# A minibinder on the surface of a MarR family regulator

The binder covers a largely helical surface of a MarR family winged helix-turn-helix transcriptional regulator from Domibacillus. This surface runs from one helix, through a loop, onto neighboring helices, and mixes hydrophobic and charged side chains. All structures and binding outcomes here are computed, with nothing measured in the lab.

Target sequence: MNSLPERFQLAFQVLKRGIASSHLELEEPVTGPQLYMLHFIEEKGKCKLTQLAERLDVKPSAITVMIDRLEKSGFVNRTRDDADRRAVWAEVTEDGRGVLQRAREKQNRKIETYLTKLTPEEAEQSVKLLEKMISGEW

Starting binder, 93 residues: SPDKERIKTGNYEIEIPDNGIIDIKSKDNPTSEEWKSILIGFLEDVVKEGDKDIIELVIDALKWNLTKKELEPVLEILLESGDKELIKFFLNQ

Structure prediction before any mutation:
Amino acid sequence: MNSLPERFQLAFQVLKRGIASSHLELEEPVTGPQLYMLHFIEEKGKCKLTQLAERLDVKPSAITVMIDRLEKSGFVNRTRDDADRRAVWAEVTEDGRGVLQRAREKQNRKIETYLTKLTPEEAEQSVKLLEKMISGEW
Amino acid sequence: SPDKERIKTGNYEIEIPDNGIIDIKSKDNPTSEEWKSILIGFLEDVVKEGDKDIIELVIDALKWNLTKKELEPVLEILLESGDKELIKFFLNQ
């Protein structure tokens, strides 16, 4: 008999994988990490490439490759810092924000497929319980 | 598995952290095309070993790190394996 933490982990992994794969429904040729990077940059307004490498826990060379591909696709602009010419900033373009919006829509549709397996009361309660679990300090 | 999965293949160690971004540990920094080739080759190796839990982790990592088009060779590998459950796993994500 599996414990509640084990049962939670198994269920959460299934949900996480299903939601995370929603990007494969996009027409744009983007990966999950690229969408995560776009989201992080947009949330900050703009980011230094060094901040991205730290946030994503990856080598700087991987960030350079990912940013170069996003820039070639028109989703990100790079600019030099006026004060420190070795610093490079990344900022999401209007087209990049469009990809983020479409990715959000696919993610929400996937989440809805899970929620519609519940009654409206169960769906409301499940969201409330999840919000309670993540609220405040742990 | 807790925070990270570490899987060794050939001259590389593949690390799958909770954020889903794969890091390949090696002396040399692979190019983008080398990264794709390494991950796909790793799938071939783990399918042969038969540990389905590890195979599923690798499939999830491939789906996270590759585009829809780049995943076409992955499906071909799974079809050639003949493992209907892995094929269903791949397609049902």

Each variant is made from, and compared with, the working design, meaning the best so far. Mutations are always in the binder.

## Binder loops and helix ends

K to E at position 68 is predicted to be deleterious. The lysine only grazes target L24, yet with glutamate no reliable binding pose emerges. So faint a contact does not explain the loss.

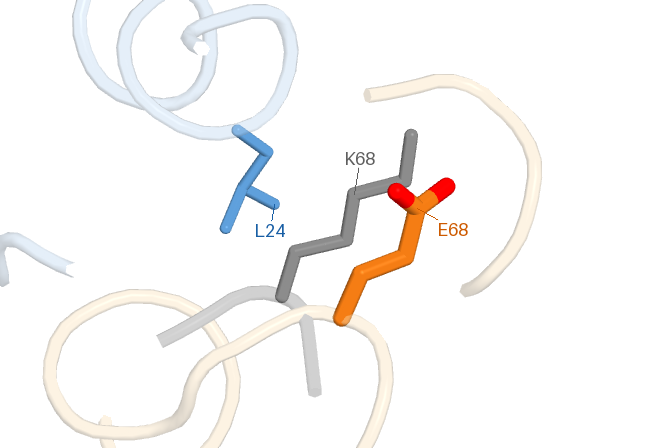
K to E at position 68, overlaid on the earlier pose near target L24, with the old side chain gray, the new one orange and target residues blue. Throughout, dashed lines are the polar contacts of just the one model drawn; the discussion ignores those that don't recur across predictions.

Combining K to Q at position 4, I to P at 21, S to P at 32 and E to D at 70 is computed to be unfavorable. The variant has no dependable pose. Binder I21 had rested against target P33, L56 and V58, and binder E70 had formed a salt bridge with target R69. Prolines constrain the backbone and aspartate shortens the acid's reach, but no single mutation can be blamed.

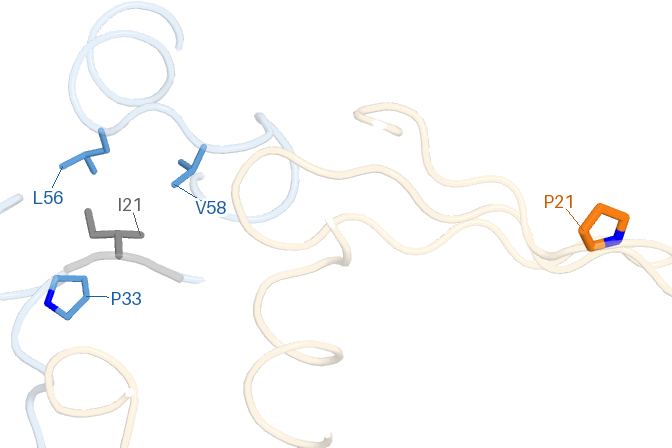
I to P at position 21, overlaid on the earlier pose with target P33, L56 and V58.

K to M at position 4, I to V at 24, N to T at 65 and L to V at 66 are together predicted to diminish binding. None of the original residues has more than a glancing contact, so it is unclear why the pose becomes uncertain.

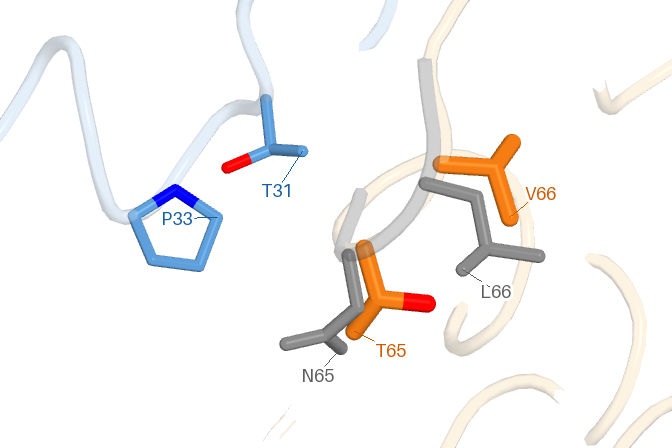
L to V at position 66 and N to T at 65, near target T31 and P33.

Pairing S to T at position 32 with L to V at 66 is predicted to be damaging. Binder S32 had brushed target V65 and R69, and binder L66 target H23, L24 and T31. Both replacements branch close to the backbone, which might disturb the local shape, but there is no trustworthy pose to check.

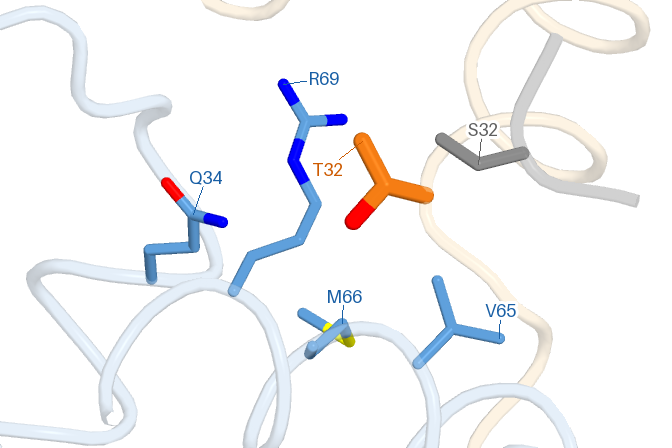
S to T at position 32, overlaid on the earlier pose with target Q34, V65, M66 and R69.

## The surface around target G32 and P33

W to Y at position 64 is computed to be unfavorable. The tryptophan, in the binder's second helix, lies against target A20, G32 and P33 and makes a backbone-to-backbone hydrogen bond with G32. With the smaller ring, this variant has no convincing pose.

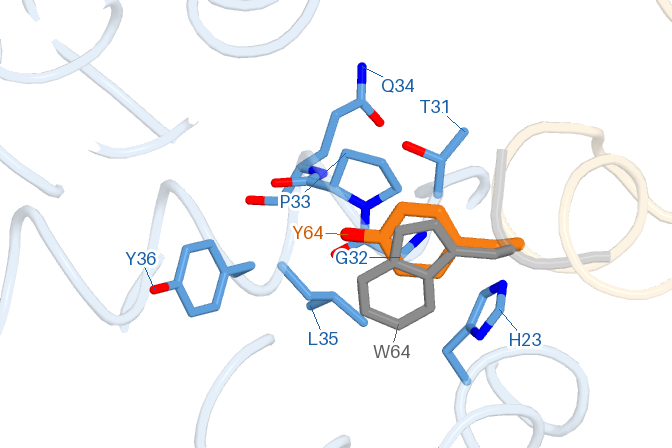
W to Y at position 64, overlaid on the earlier pose with target H23 and T31 through Y36.

W to M at position 64 is also predicted to diminish binding, again leaving the pose unresolved. A flexible chain may cover this glycine and proline surface less well than a flat ring. The starting sequence remains the working design.

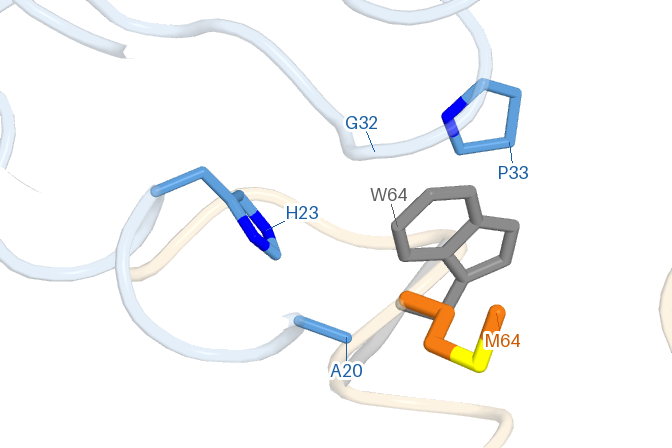
W to M at position 64, overlaid on the earlier pose with target A20, H23, G32 and P33.

## Loop contacts from target K16 to R69

N to Y at position 19 with T to Y at 67 is predicted to boost binding greatly. Binder N19 had hydrogen-bonded to the backbone of target L56, whereas Y19 lies on target K16 and A20. Binder Y67 keeps the threonine's contacts with target P29 and V30, extends to T31, Q34 and R69, and hydrogen-bonds to Q34. Tyrosine offers both a broad face and a polar tip, which plausibly suits these mixed surfaces. Elsewhere, binder K4 engages target D57, and binder I21 reaches target M66. Both tyrosines enter the working design.

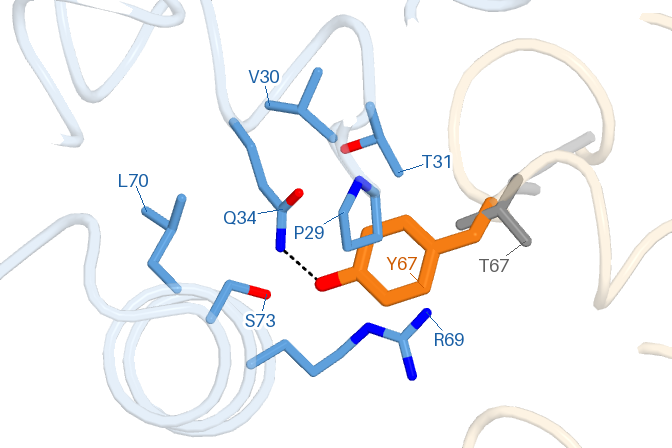
T to Y at position 67, with target P29, V30, T31, Q34, R69, L70 and S73.

K to L at position 25 is predicted to be strongly deleterious. The leucine presses on target K59, which the lysine had scarcely reached. However, the pose shifts, separating binder K4 from target D57 and binder Y19 from target K16. The local gain seems to come at the expense of the wider fit.

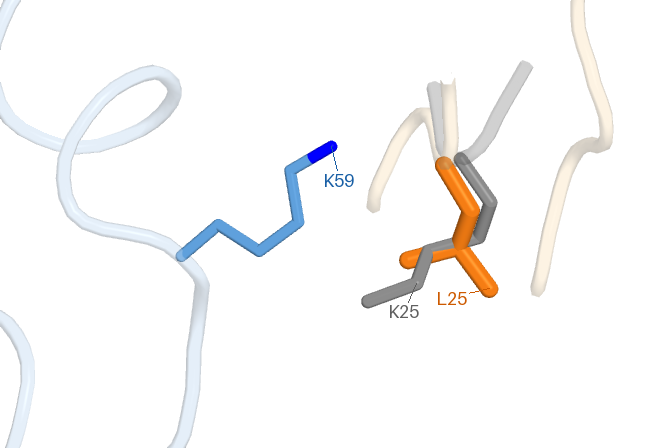
K to L at position 25, beside target K59.

Y to Q at position 67 is computed to be highly unfavorable. Glutamine still touches target P29 and V30 and hydrogen-bonds to the P29 backbone, but gives up T31, Q34 and R69. Binder K4 also loses target D57. A new hydrogen bond apparently cannot replace the tyrosine's coverage.

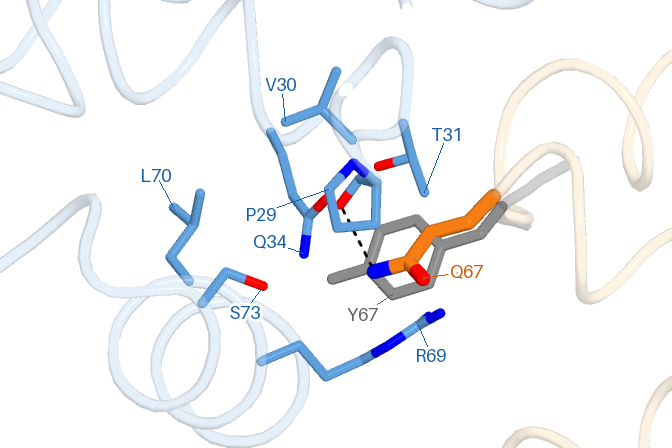
Y to Q at position 67, with target P29, V30, T31, Q34, R69, L70 and S73.

L to Q at position 66 with Y to N at 67 is predicted to be severely damaging. No credible pose remains. Binder L66 had only skimmed the target, so losing the well-connected Y67 is the likelier cause, though the two effects are not separated here.

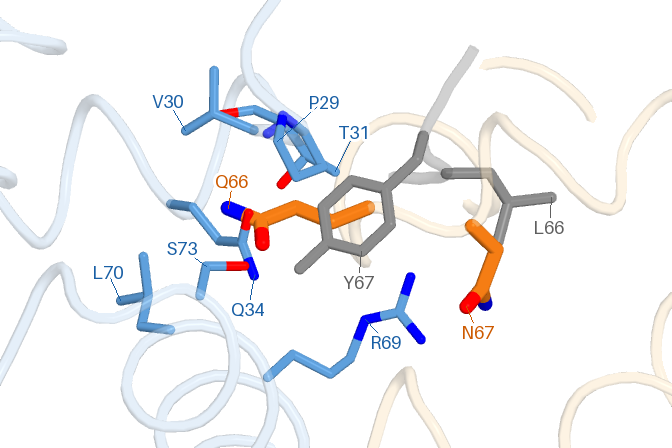
Y to N at position 67 and L to Q at 66, overlaid on the earlier pose near target P29 through T31, Q34 and R69.

## Aromatic contacts near target A20 and P29

W to Y at position 64, now alongside Y19 and Y67, is predicted to be beneficial. Tyrosine retains the contacts with target A20, G32 and P33 and the backbone hydrogen bond, but lacks the tryptophan's contact with target H23. Binder S32 gains a hydrogen bond to target R69, and binder Q93 one to target S21. The local contacts do not explain why a mutation that fared badly earlier helps now. Perhaps the other tyrosines hold the binder well enough for a smaller ring to settle in. Y64 joins the working design.

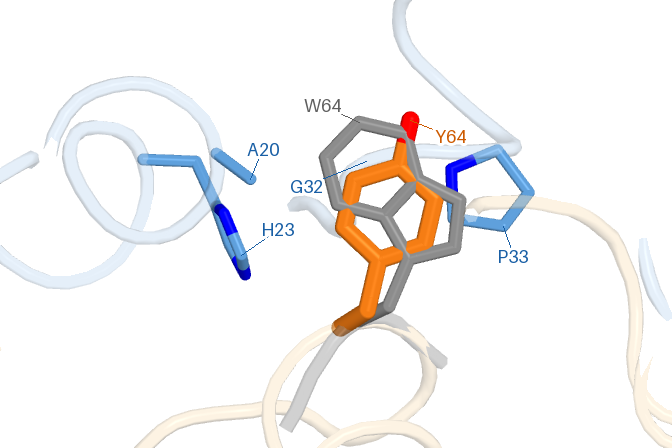
W to Y at position 64, with target A20, H23, G32 and P33.

Reverting Y to N at position 19 is predicted to diminish binding sharply. Asparagine recovers its hydrogen bond to the backbone of target L56 but leaves K16 and A20. The salt bridge from binder D18 to target K16 disappears, as do hydrogen bonds to target D57 and K59. This isolates a contribution from Y19, whose ring probably helps position the surrounding loop.

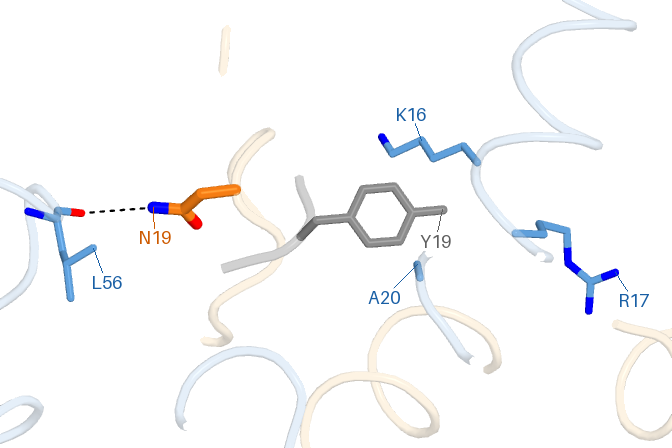
Y to N at position 19, with target K16, R17, A20 and L56.

Y to W at position 67 plus F to L at 89 is computed to be unfavorable. Tryptophan sits on target E28 and P29, abandoning the tyrosine's other contacts, including the hydrogen bond to Q34. Binder L89 still touches target R17 but lacks the backbone hydrogen bond seen with phenylalanine. Several contacts with target K59 also go. A larger ring need not cover the same surface, though either mutation could be responsible.

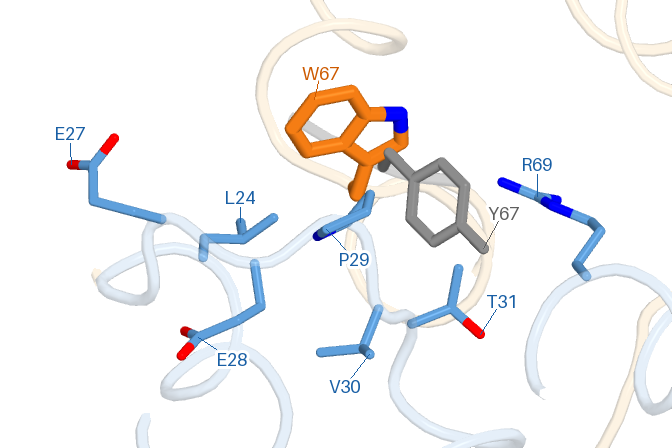
Y to W at position 67, with target L24, E27 through T31 and R69.

## The target face from V58 to R69 and its flanks

I to M at position 21 is predicted to be neutral. Isoleucine touches target P33 and M66, and the longer methionine adds M37, L56, V58, A62 and I63. The salt bridge from binder D23 to target K59 is lost, which may offset the extra packing. The working design keeps I21.

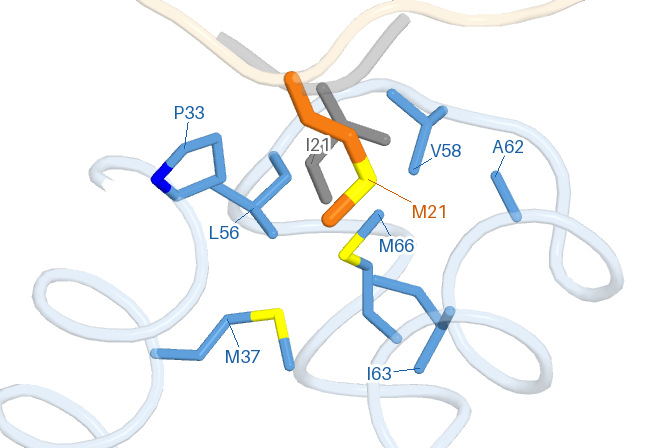
I to M at position 21, with target P33, M37, L56, V58, A62, I63 and M66.

W to Y at position 35 is predicted to be damaging. The tryptophan, in the binder's first helix, rests on target V65 and M66, while tyrosine makes no lasting contact. In this setting the smaller ring appears not to reach the hydrophobic patch.

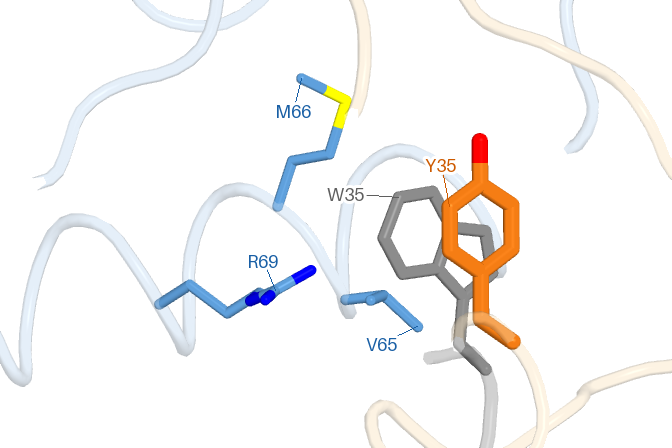
W to Y at position 35, with target V65, M66 and R69.

D to S at position 28, S to A at 32, N to Y at 65 and K to E at 68 are together predicted to be strongly deleterious. The variant yields no reliable pose. Alanine removes the hydroxyl of binder S32, which had hydrogen-bonded to target R69, and glutamate replaces a lysine now resting on target L24. The bulky tyrosine might also crowd target T31 and P33. Their shares in the loss are unknown.

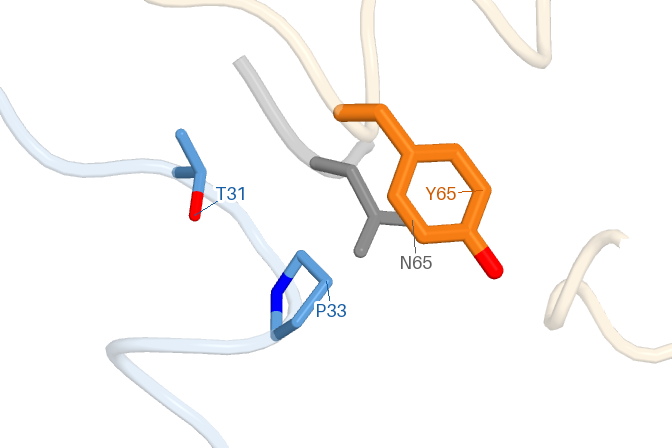
N to Y at position 65, near target T31 and P33.

The combination of K to L at position 4, D to E at 60, Y to F at 64 and F to L at 89 is computed to be very unfavorable. Binder L4 loses the salt bridge and hydrogen bond to target D57. Binder E60 only grazes target R17, where aspartate had formed a salt bridge, and L89 leaves that arginine altogether. Binder F64 keeps the packing but not the backbone hydrogen bond to target G32. These losses may well add up, but none is isolated.

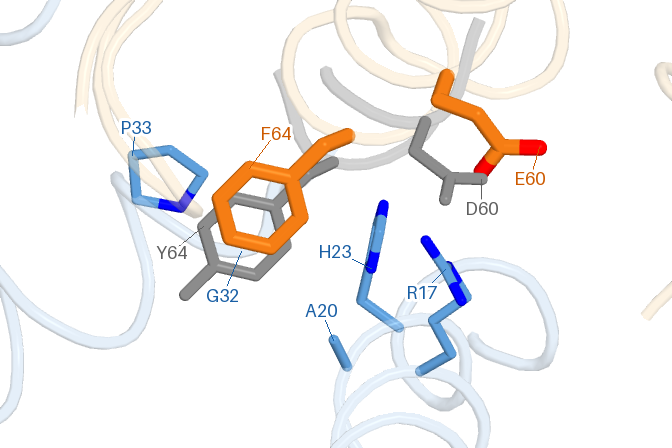
Y to F at position 64 and D to E at 60, with target R17, A20, H23, G32 and P33.

I to M at position 21, D to V at 23, K to L at 25 and W to Y at 35 are jointly predicted to be advantageous. Binder M21 adds target V58 and A62 to its contacts with P33 and M66. Binder V23 trades the aspartate's salt bridge with target K59 for packing on V58 and A62. Binder L25 makes no stable contact, and this time Y35 does reach target V65 and M66. The loop seems to exchange polar ties to K59 for a hydrophobic fit. Valine may enable this, since the other mutations were individually predicted to be neutral or harmful, but it is never tried alone. All four are carried forward.

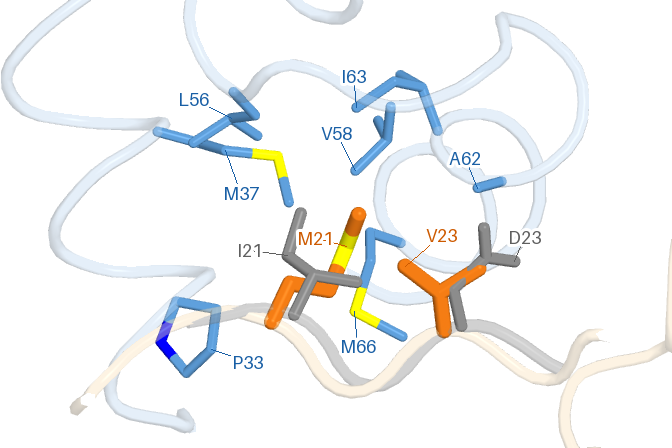
I to M at position 21 and D to V at 23, with target P33, M37, L56, V58, A62, I63 and M66.

## The whole interface

This last variant is the best overall, with a confidently modelled interface and predicted binding far better than that of the start.

Final binder: SPDKERIKTGNYEIEIPDYGMIVILSKDNPTSEEYKSILIGFLEDVVKEGDKDIIELVIDALKYNLYKKELEPVLEILLESGDKELIKFFLNQ

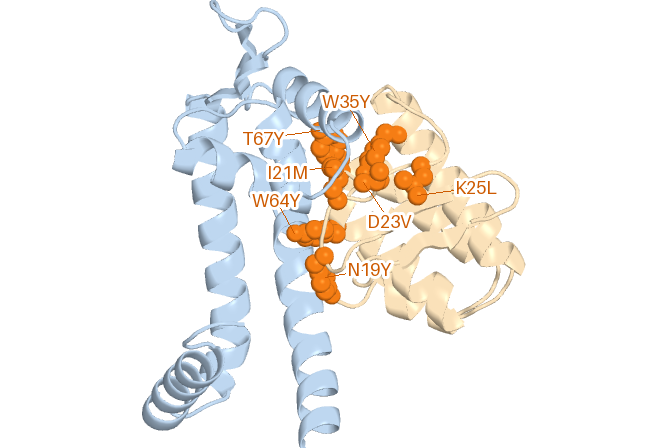
The final complex, with the target pale blue, the binder pale orange and side chains that differ from the start as orange spheres.

The predictions favor tyrosine at binder position 19, over target K16 and A20, and at 67, spanning target P29 to T31, Q34 and R69. Position 64 suits an aromatic ring against target G32 and P33, with tyrosine preferred once the other two are present. Around target V58, A62, V65 and M66, they favor hydrophobic packing from binder M21, V23 and Y35, adopted as a set with L25.

Polar partners surround these patches in the model: binder D18 for target K16, D60 for R17, K4 for D57, D28 for K59, and S32 and E70 for R69. Binder F89 also rests on target R17. These look worth keeping, although none is tested alone.

The predictions argue against amide side chains at 19 and 67, against leucine at 25 or tyrosine at 35 as lone mutations, and, on the designs tried, against methionine at 64 and glutamate at 68. They favor side chains that fit together across the whole surface over extra contacts at any one position.